Mutations in a helical minibinder for a Chryseobacterium sorting domain protein

The target is a T9SS type B sorting domain-containing protein from Chryseobacterium, possibly one domain of a longer chain.

Target sequence: MRTKSGCYIGQKNFSIFNIPNAISPNADGVNDTWKISGLENYPGTEVYLYDRQGAIIYKEIIKKKPFQWDGKYDSQPVATGNYWYTIKVSDGRIYNGWLLIKNR

Starting binder sequence: DNDPAFLEGYSEEVKQIYDLIQMLFNMIRRFLRAKGLSRAEAREILEIHLNIARYLRSMIRNTPGVPERLKRSVRRLFRIINALRAAQ

A model of the two together, with the target as the first chain:
């Protein structure tokens, strides 16, 4: 009798991520933080956020807690604007895009 | 190179391509000014630059009406990044 789990070739089990493209950190409970569910299932995933001048304004290496960022650098809100993200998932997937941050 | 006048009349996608090109040139300038990078750190940074350049190439392929000026800039970015990677 052949086992149903005898070959794993050609089968992929992975999460699909919902990556928001805008946040408004103003502590009113609506879109206050940048949340990406499921990254915690891929420890070693790297999240980078860049300003328009190409400087890193946030970097995190994912461990076991869900990813969430409050829009602050050194406890100060970042300026309103578009920021570039690169997410290098530990399984080799790469996601790129703009994040609009609207701060008060 | 910060000349938004030539972008008048272009789509938002073309404007986004322009912005990302400028950001990547700035990232390269920051790399060139950085001090104390190990070889491994430099290679990692340049891999990120290369991945962004590949994303730009995909955006250009999928966006109608991209001016040749921007296509040339992306080709220049690839040349610069690949030369920097080879020098590591």

The structures here are computed models, and every verdict on binding comes from a predicted interface score, not from a measurement.

Here's what valine in place of Leu20 did to this binder: it was predicted to raise affinity. Residue 20 sits on the binder's first helix, where leucine lay against the target's Trp84 and Trp98. Valine kept both contacts. The contact list therefore doesn't explain the gain, though a smaller nonpolar side chain may simply fit better between the two rings. This variant became the current lead.

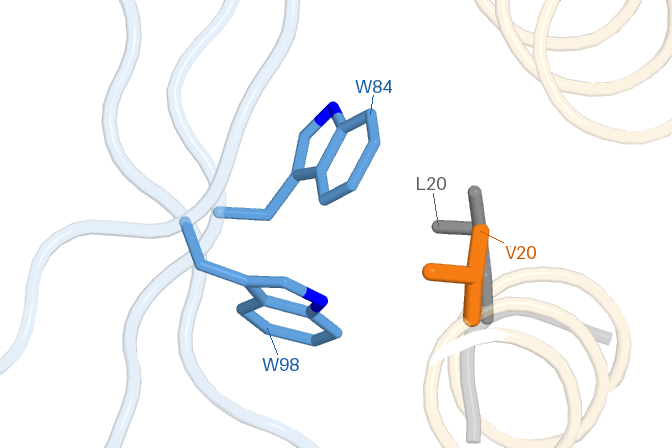
Close-up of valine (orange) in place of Leu20 (gray) on the binder, with target residues Trp84 and Trp98 in blue. Only one of the repeated predictions is pictured each time, with dashes for its possible hydrogen bonds; the discussion ignores those that don't recur across predictions.

Predicted binding affinity following methionine in place of Arg30 turned out far lower. In the current lead, this first-helix arginine used its side chain to hydrogen-bond to the backbone of the target's Gln53, and it also lay against Gly54 and Ala55. With methionine, the model no longer settled on a reliable placement. Methionine is nonpolar and can't replace that hydrogen bond, which probably accounts for much of the loss. Arg30 stayed.

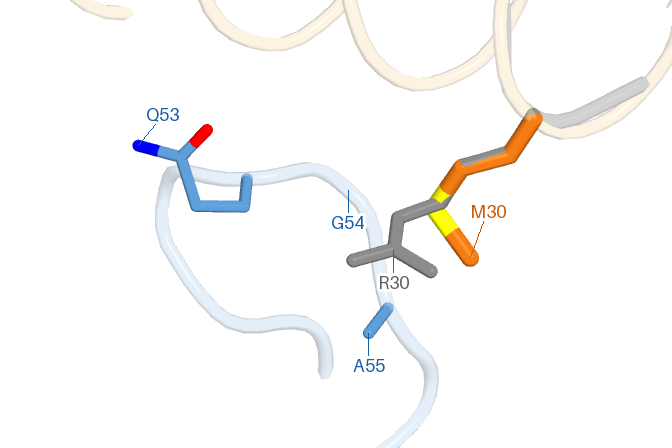
Close-up of methionine in place of Arg30, laid onto the earlier design's pose, with target residues Gln53, Gly54 and Ala55.

Here's the takeaway for leucine in place of the same Arg30: modelled binding deteriorated sharply. The contacts at stake were again the hydrogen bond to the backbone of Gln53 and the packing on Gly54 and Ala55, and again no trustworthy complex came out. Leucine, like methionine, offers only a nonpolar side chain, so the same inference holds: this loop seems to want a polar partner. The current lead was unchanged.

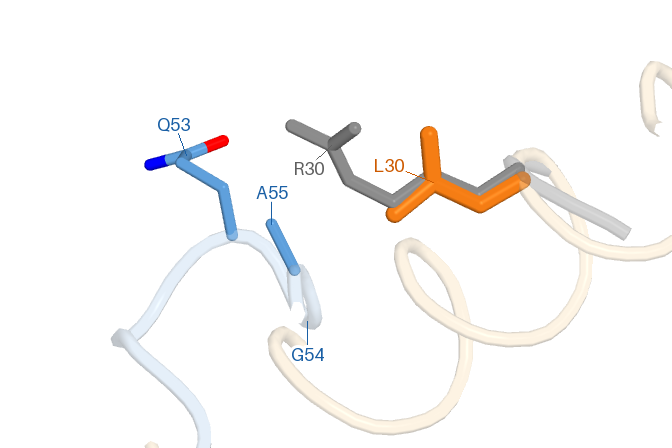
Close-up of leucine in place of Arg30, with target residues Gln53, Gly54 and Ala55.

Here's what phenylalanine in place of Met23 did to this binder: it was predicted to raise affinity. Met23, near the middle of the first helix, had rested on the target's Arg52, Trp84 and Trp98. Phenylalanine held all three and added Tyr50. Elsewhere, the binder's Asn51 gained contact with Ile94, while Val20 lost Trp98 and Met27 lost Gly54. A nonpolar aromatic ring probably suits a patch this rich in aromatic residues. The mutation was carried forward, alongside Val20.

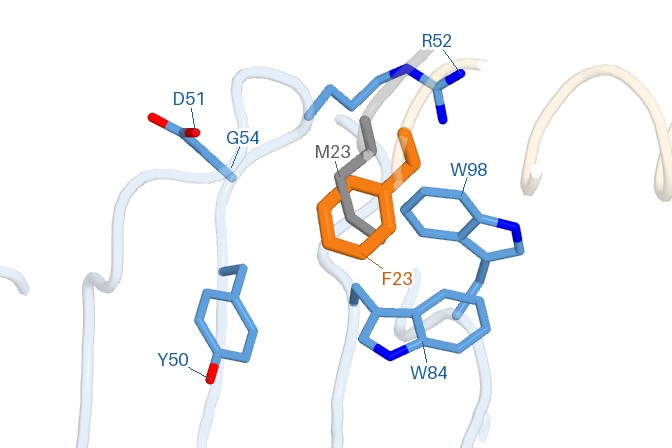
Close-up of phenylalanine in place of Met23, with target residues Tyr50, Asp51, Arg52, Gly54, Trp84 and Trp98.

Predicted binding affinity following histidine in place of Lys15 turned out about the same. Lys15, on the first helix, had no lasting contact with the target, and neither did histidine. With nothing at the interface to gain or lose, a flat result is what one would expect. The current lead kept its lysine.

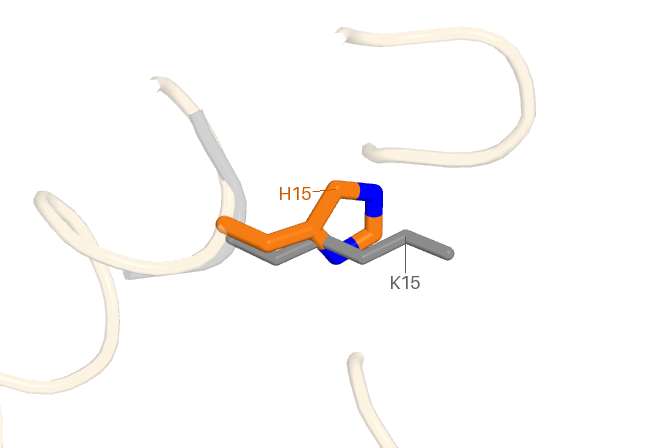
Close-up of histidine in place of Lys15, with no target residue near enough to be drawn.

Here's the takeaway for glutamine in place of Asp19: predicted binding deteriorated. Asp19, on the first helix, had formed a salt bridge with the target's Arg52. Glutamine still reached Arg52, but through a hydrogen bond, and the binder's Gln16 picked up a hydrogen bond to Trp98. These polar contacts evidently didn't compensate in the model, probably because glutamine carries no negative charge to pair with the arginine. Asp19 was retained.

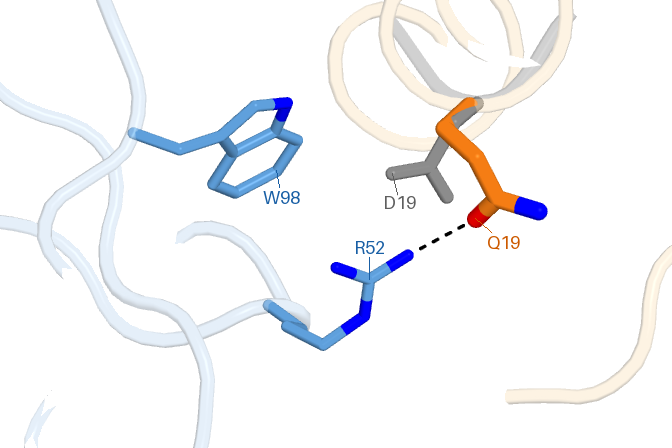
Close-up of glutamine in place of Asp19, with target residues Arg52 and Trp98.

Here's what asparagine in place of Phe23 did to this binder: it was predicted to lower affinity by a wide margin. The phenylalanine had been touching Tyr50, Arg52, Trp84 and Trp98. With asparagine there, the model gave no dependable arrangement of the two chains. A small polar side chain is likely a poor substitute for a nonpolar ring among those aromatic residues. The current lead held on to Phe23.

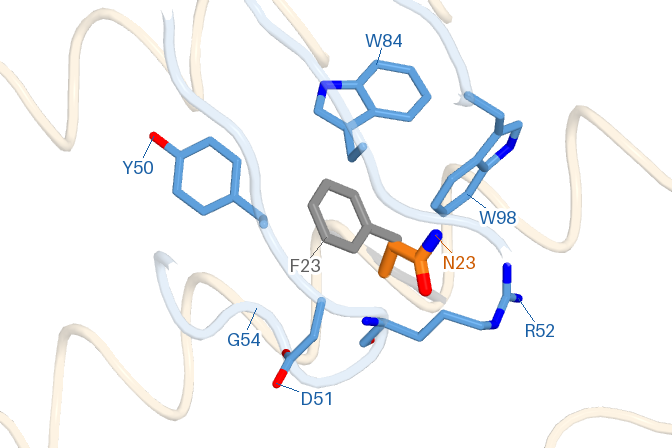
Close-up of asparagine in place of Phe23, laid onto the earlier design's pose, with target residues Tyr50, Asp51, Arg52, Gly54, Trp84 and Trp98.

Predicted binding affinity following tyrosine in place of Glu47 turned out lower. Glu47 is on the second helix, where it made only marginal contact with the target's Lys88. Tyrosine packed against Ile94 instead, and the binder's Phe23 gained Gly54. The added contacts don't explain the decline; losing a negative charge near a lysine may have contributed. Glu47 remained in place.

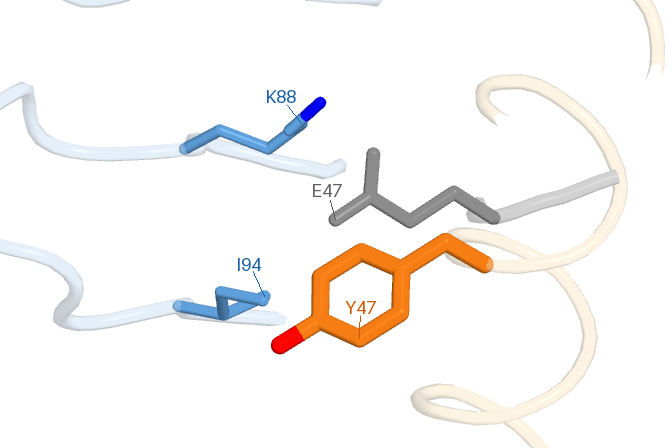
Close-up of tyrosine in place of Glu47, with target residues Lys88 and Ile94.

Here's the takeaway for glutamate in place of Ile52: modelled binding deteriorated severely. This second-helix isoleucine lay against the target's Trp84. With glutamate, confidence in the complex collapsed. Placing a negative charge where a nonpolar side chain had met a tryptophan is probably costly. The current lead went on with Ile52.

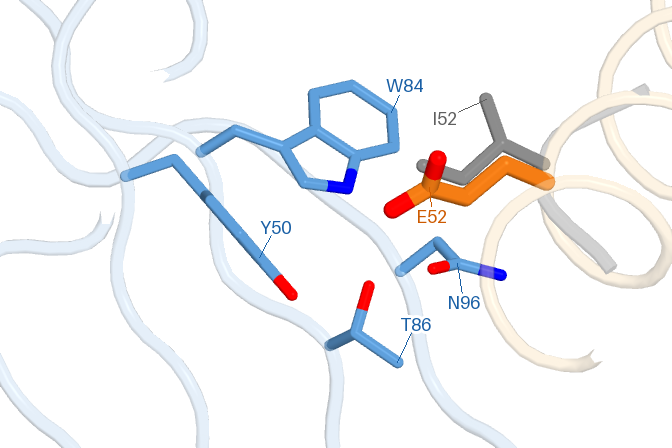
Close-up of glutamate in place of Ile52, laid onto the earlier design's pose, with target residues Tyr50, Trp84, Thr86 and Asn96.

Here's what glutamine in place of Tyr55 did to this binder: it was predicted to lower affinity drastically. Tyr55, farther along the second helix, had covered the target's Trp84 and Asn96. No convincing complex was modelled with glutamine, which lacks the aromatic ring that tyrosine could lay against Trp84; that loss is the likeliest reason. Tyr55 was kept.

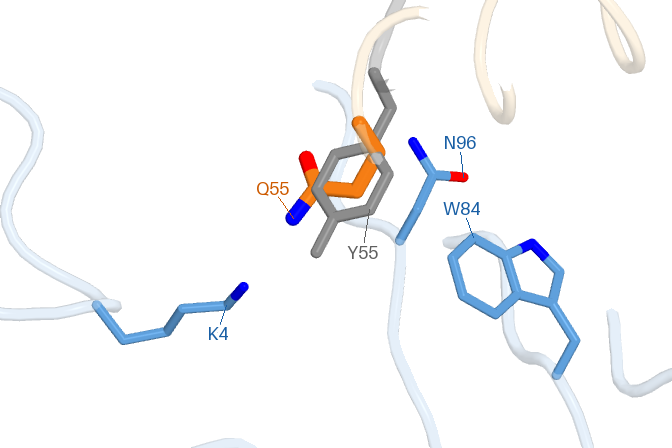
Close-up of glutamine in place of Tyr55, with target residues Lys4, Trp84 and Asn96.

Predicted binding affinity following tyrosine in place of Phe23 turned out far lower. The two side chains differ by a single hydroxyl group, yet the contacts with Tyr50, Arg52, Trp84 and Trp98 could no longer be modelled reliably. Since the ring itself was preserved, the added polar group is the natural suspect, perhaps because this spot has no room or no partner for it. Phe23 stayed in the current lead.

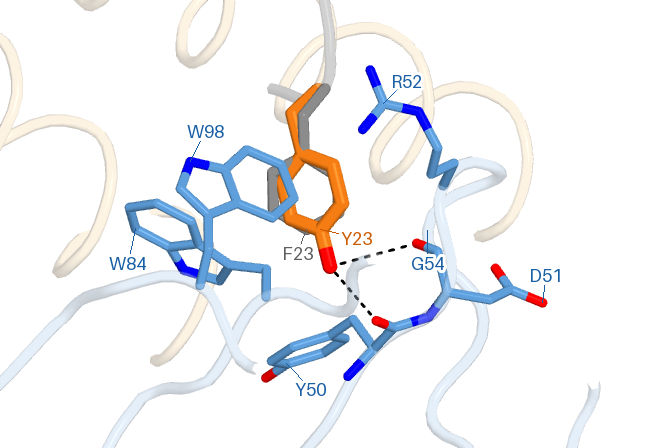
Close-up of tyrosine in place of Phe23, with target residues Tyr50, Asp51, Arg52, Gly54, Trp84 and Trp98.

Here's the takeaway for leucine in place of Ile48: predicted binding deteriorated. Ile48, on the second helix, had touched the target's Tyr48 and Thr86. Leucine held on to Tyr48 but lost Thr86. Both side chains are nonpolar and similar in size, so the difference probably lies in their shape. The isoleucine was left as it was.

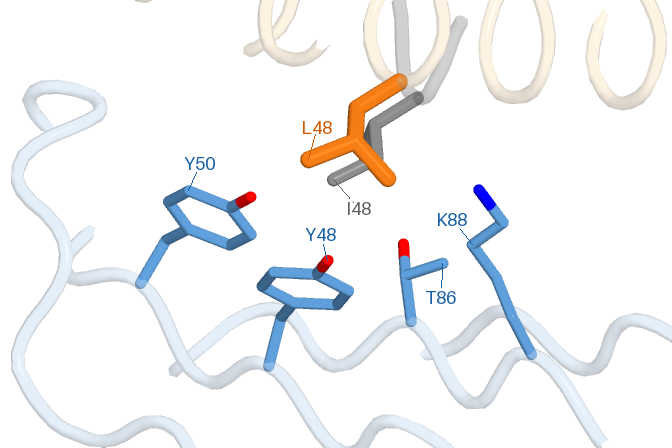
Close-up of leucine in place of Ile48, with target residues Tyr48, Tyr50, Thr86 and Lys88.

Here's what methionine in place of Ile52 did to this binder: it was predicted to lower affinity greatly. Isoleucine's contact was with Trp84, and with methionine the model lost its grip on how the chains meet. Methionine is nonpolar too, so charge can't be the explanation here; its longer, unbranched side chain may fit less well. Ile52 was not replaced.

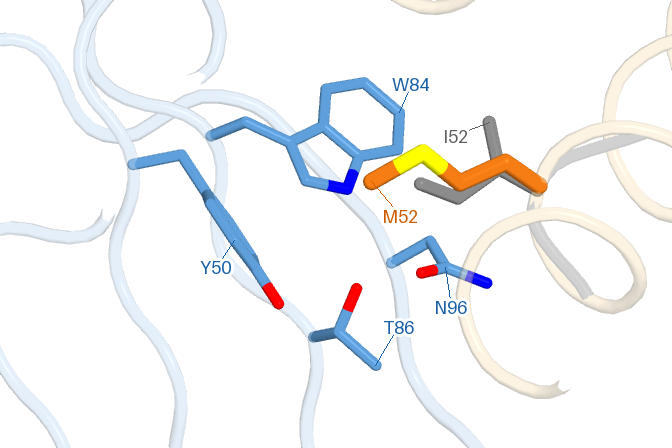
Close-up of methionine in place of Ile52, laid onto the earlier design's pose, with target residues Tyr50, Trp84, Thr86 and Asn96.

Predicted binding affinity following alanine in place of Phe23 turned out far lower. Alanine is nonpolar, like phenylalanine, but much too small to span Tyr50, Arg52, Trp84 and Trp98, and the complex again lacked a credible placement. The loss of the ring's bulk is the probable cause. The current lead was still the one with Phe23.

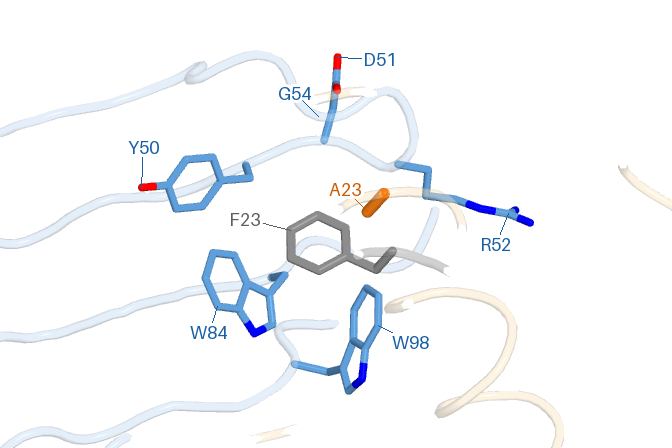
Close-up of alanine in place of Phe23, with target residues Tyr50, Asp51, Arg52, Gly54, Trp84 and Trp98.

Here's the takeaway for serine in place of Asn51: predicted binding improved. Asn51, on the second helix, had rested on the target's Ile94. Serine kept that contact and added a hydrogen bond to Asn96, while the binder's Ile48 gained Lys88. The new hydrogen bond, made by a smaller side chain that is still polar, is a reasonable explanation. Serine joined Val20 and Phe23 in the current lead.

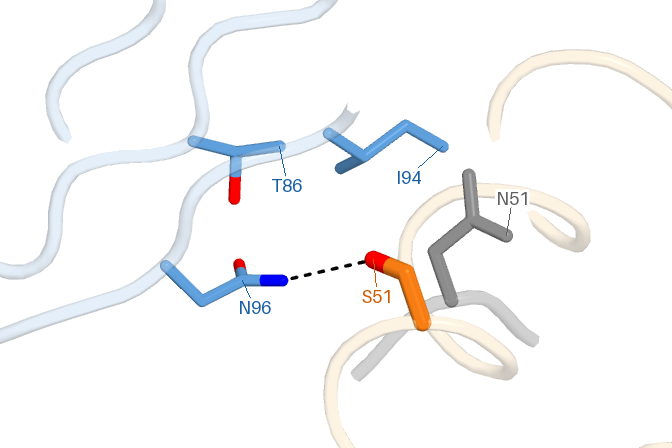
Close-up of serine in place of Asn51, with target residues Thr86, Ile94 and Asn96.

Here's what aspartate in place of Val20 did to this binder: it was predicted to lower affinity severely. Valine had packed against Trp84 and Trp98. Aspartate still touched Trp84 and hydrogen-bonded to Trp98, but the neighboring Asp19 lost its salt bridge with Arg52. A negative charge is probably a poor match for two tryptophans. Val20 was kept.

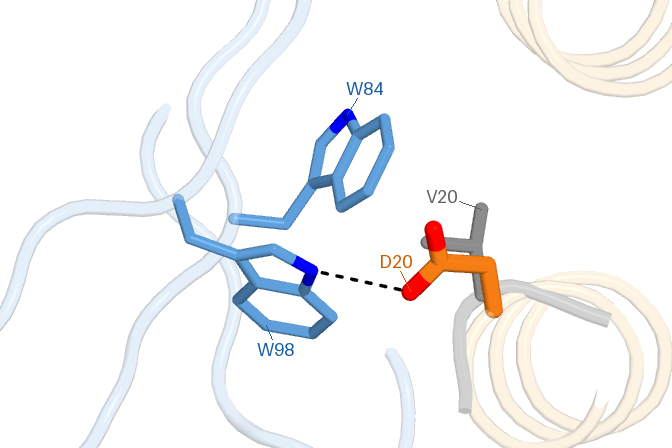
Close-up of aspartate in place of Val20, with target residues Trp84 and Trp98.

The best design overall was therefore the one carrying Val20, Phe23 and Ser51, predicted to bind far better than the starting binder.

Final binder sequence: DNDPAFLEGYSEEVKQIYDVIQFLFNMIRRFLRAKGLSRAEAREILEIHLSIARYLRSMIRNTPGVPERLKRSVRRLFRIINALRAAQ

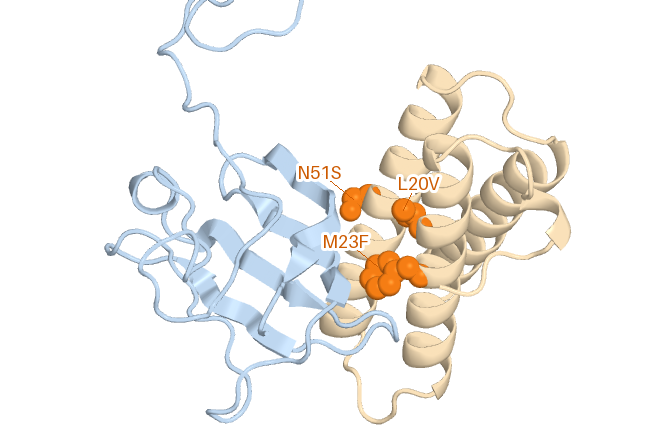
The whole final complex, with the target in pale blue, the binder in pale orange, and the side chains that differ from the start shown as orange spheres.

What the predictions favor for this target is a nonpolar, partly aromatic center with polar contacts around it. On the first helix, position 23 faces Tyr50, Arg52, Trp84 and Trp98 and wants phenylalanine: methionine ranked lower, and asparagine, alanine and even tyrosine far lower. Position 20, against the two tryptophans, wants a compact nonpolar side chain, with valine ahead of leucine and aspartate to be avoided. Position 19 wants a negative charge for Arg52. Position 30 favors arginine beside Gln53, Gly54 and Ala55, and nonpolar replacements should be avoided; its hydrogen bond to Gln53 was seen at the start but not in the final model, so that part of the explanation is less certain.

On the second helix, isoleucine is favored at position 52 against Trp84, over both a charged side chain and a flexible nonpolar one, and at position 48 against Tyr48, Thr86 and Lys88. Position 55 favors tyrosine over glutamine beside Trp84 and Asn96. Position 51 favors a small polar side chain, serine, that can reach Asn96 while resting on Ile94. At position 47, glutamate is preferred to tyrosine, for reasons the contacts leave unclear. Position 15, away from the target, appears to matter little. Asn26 and Met27 also touch the target in the final model, but neither was varied, so their preferences remain open.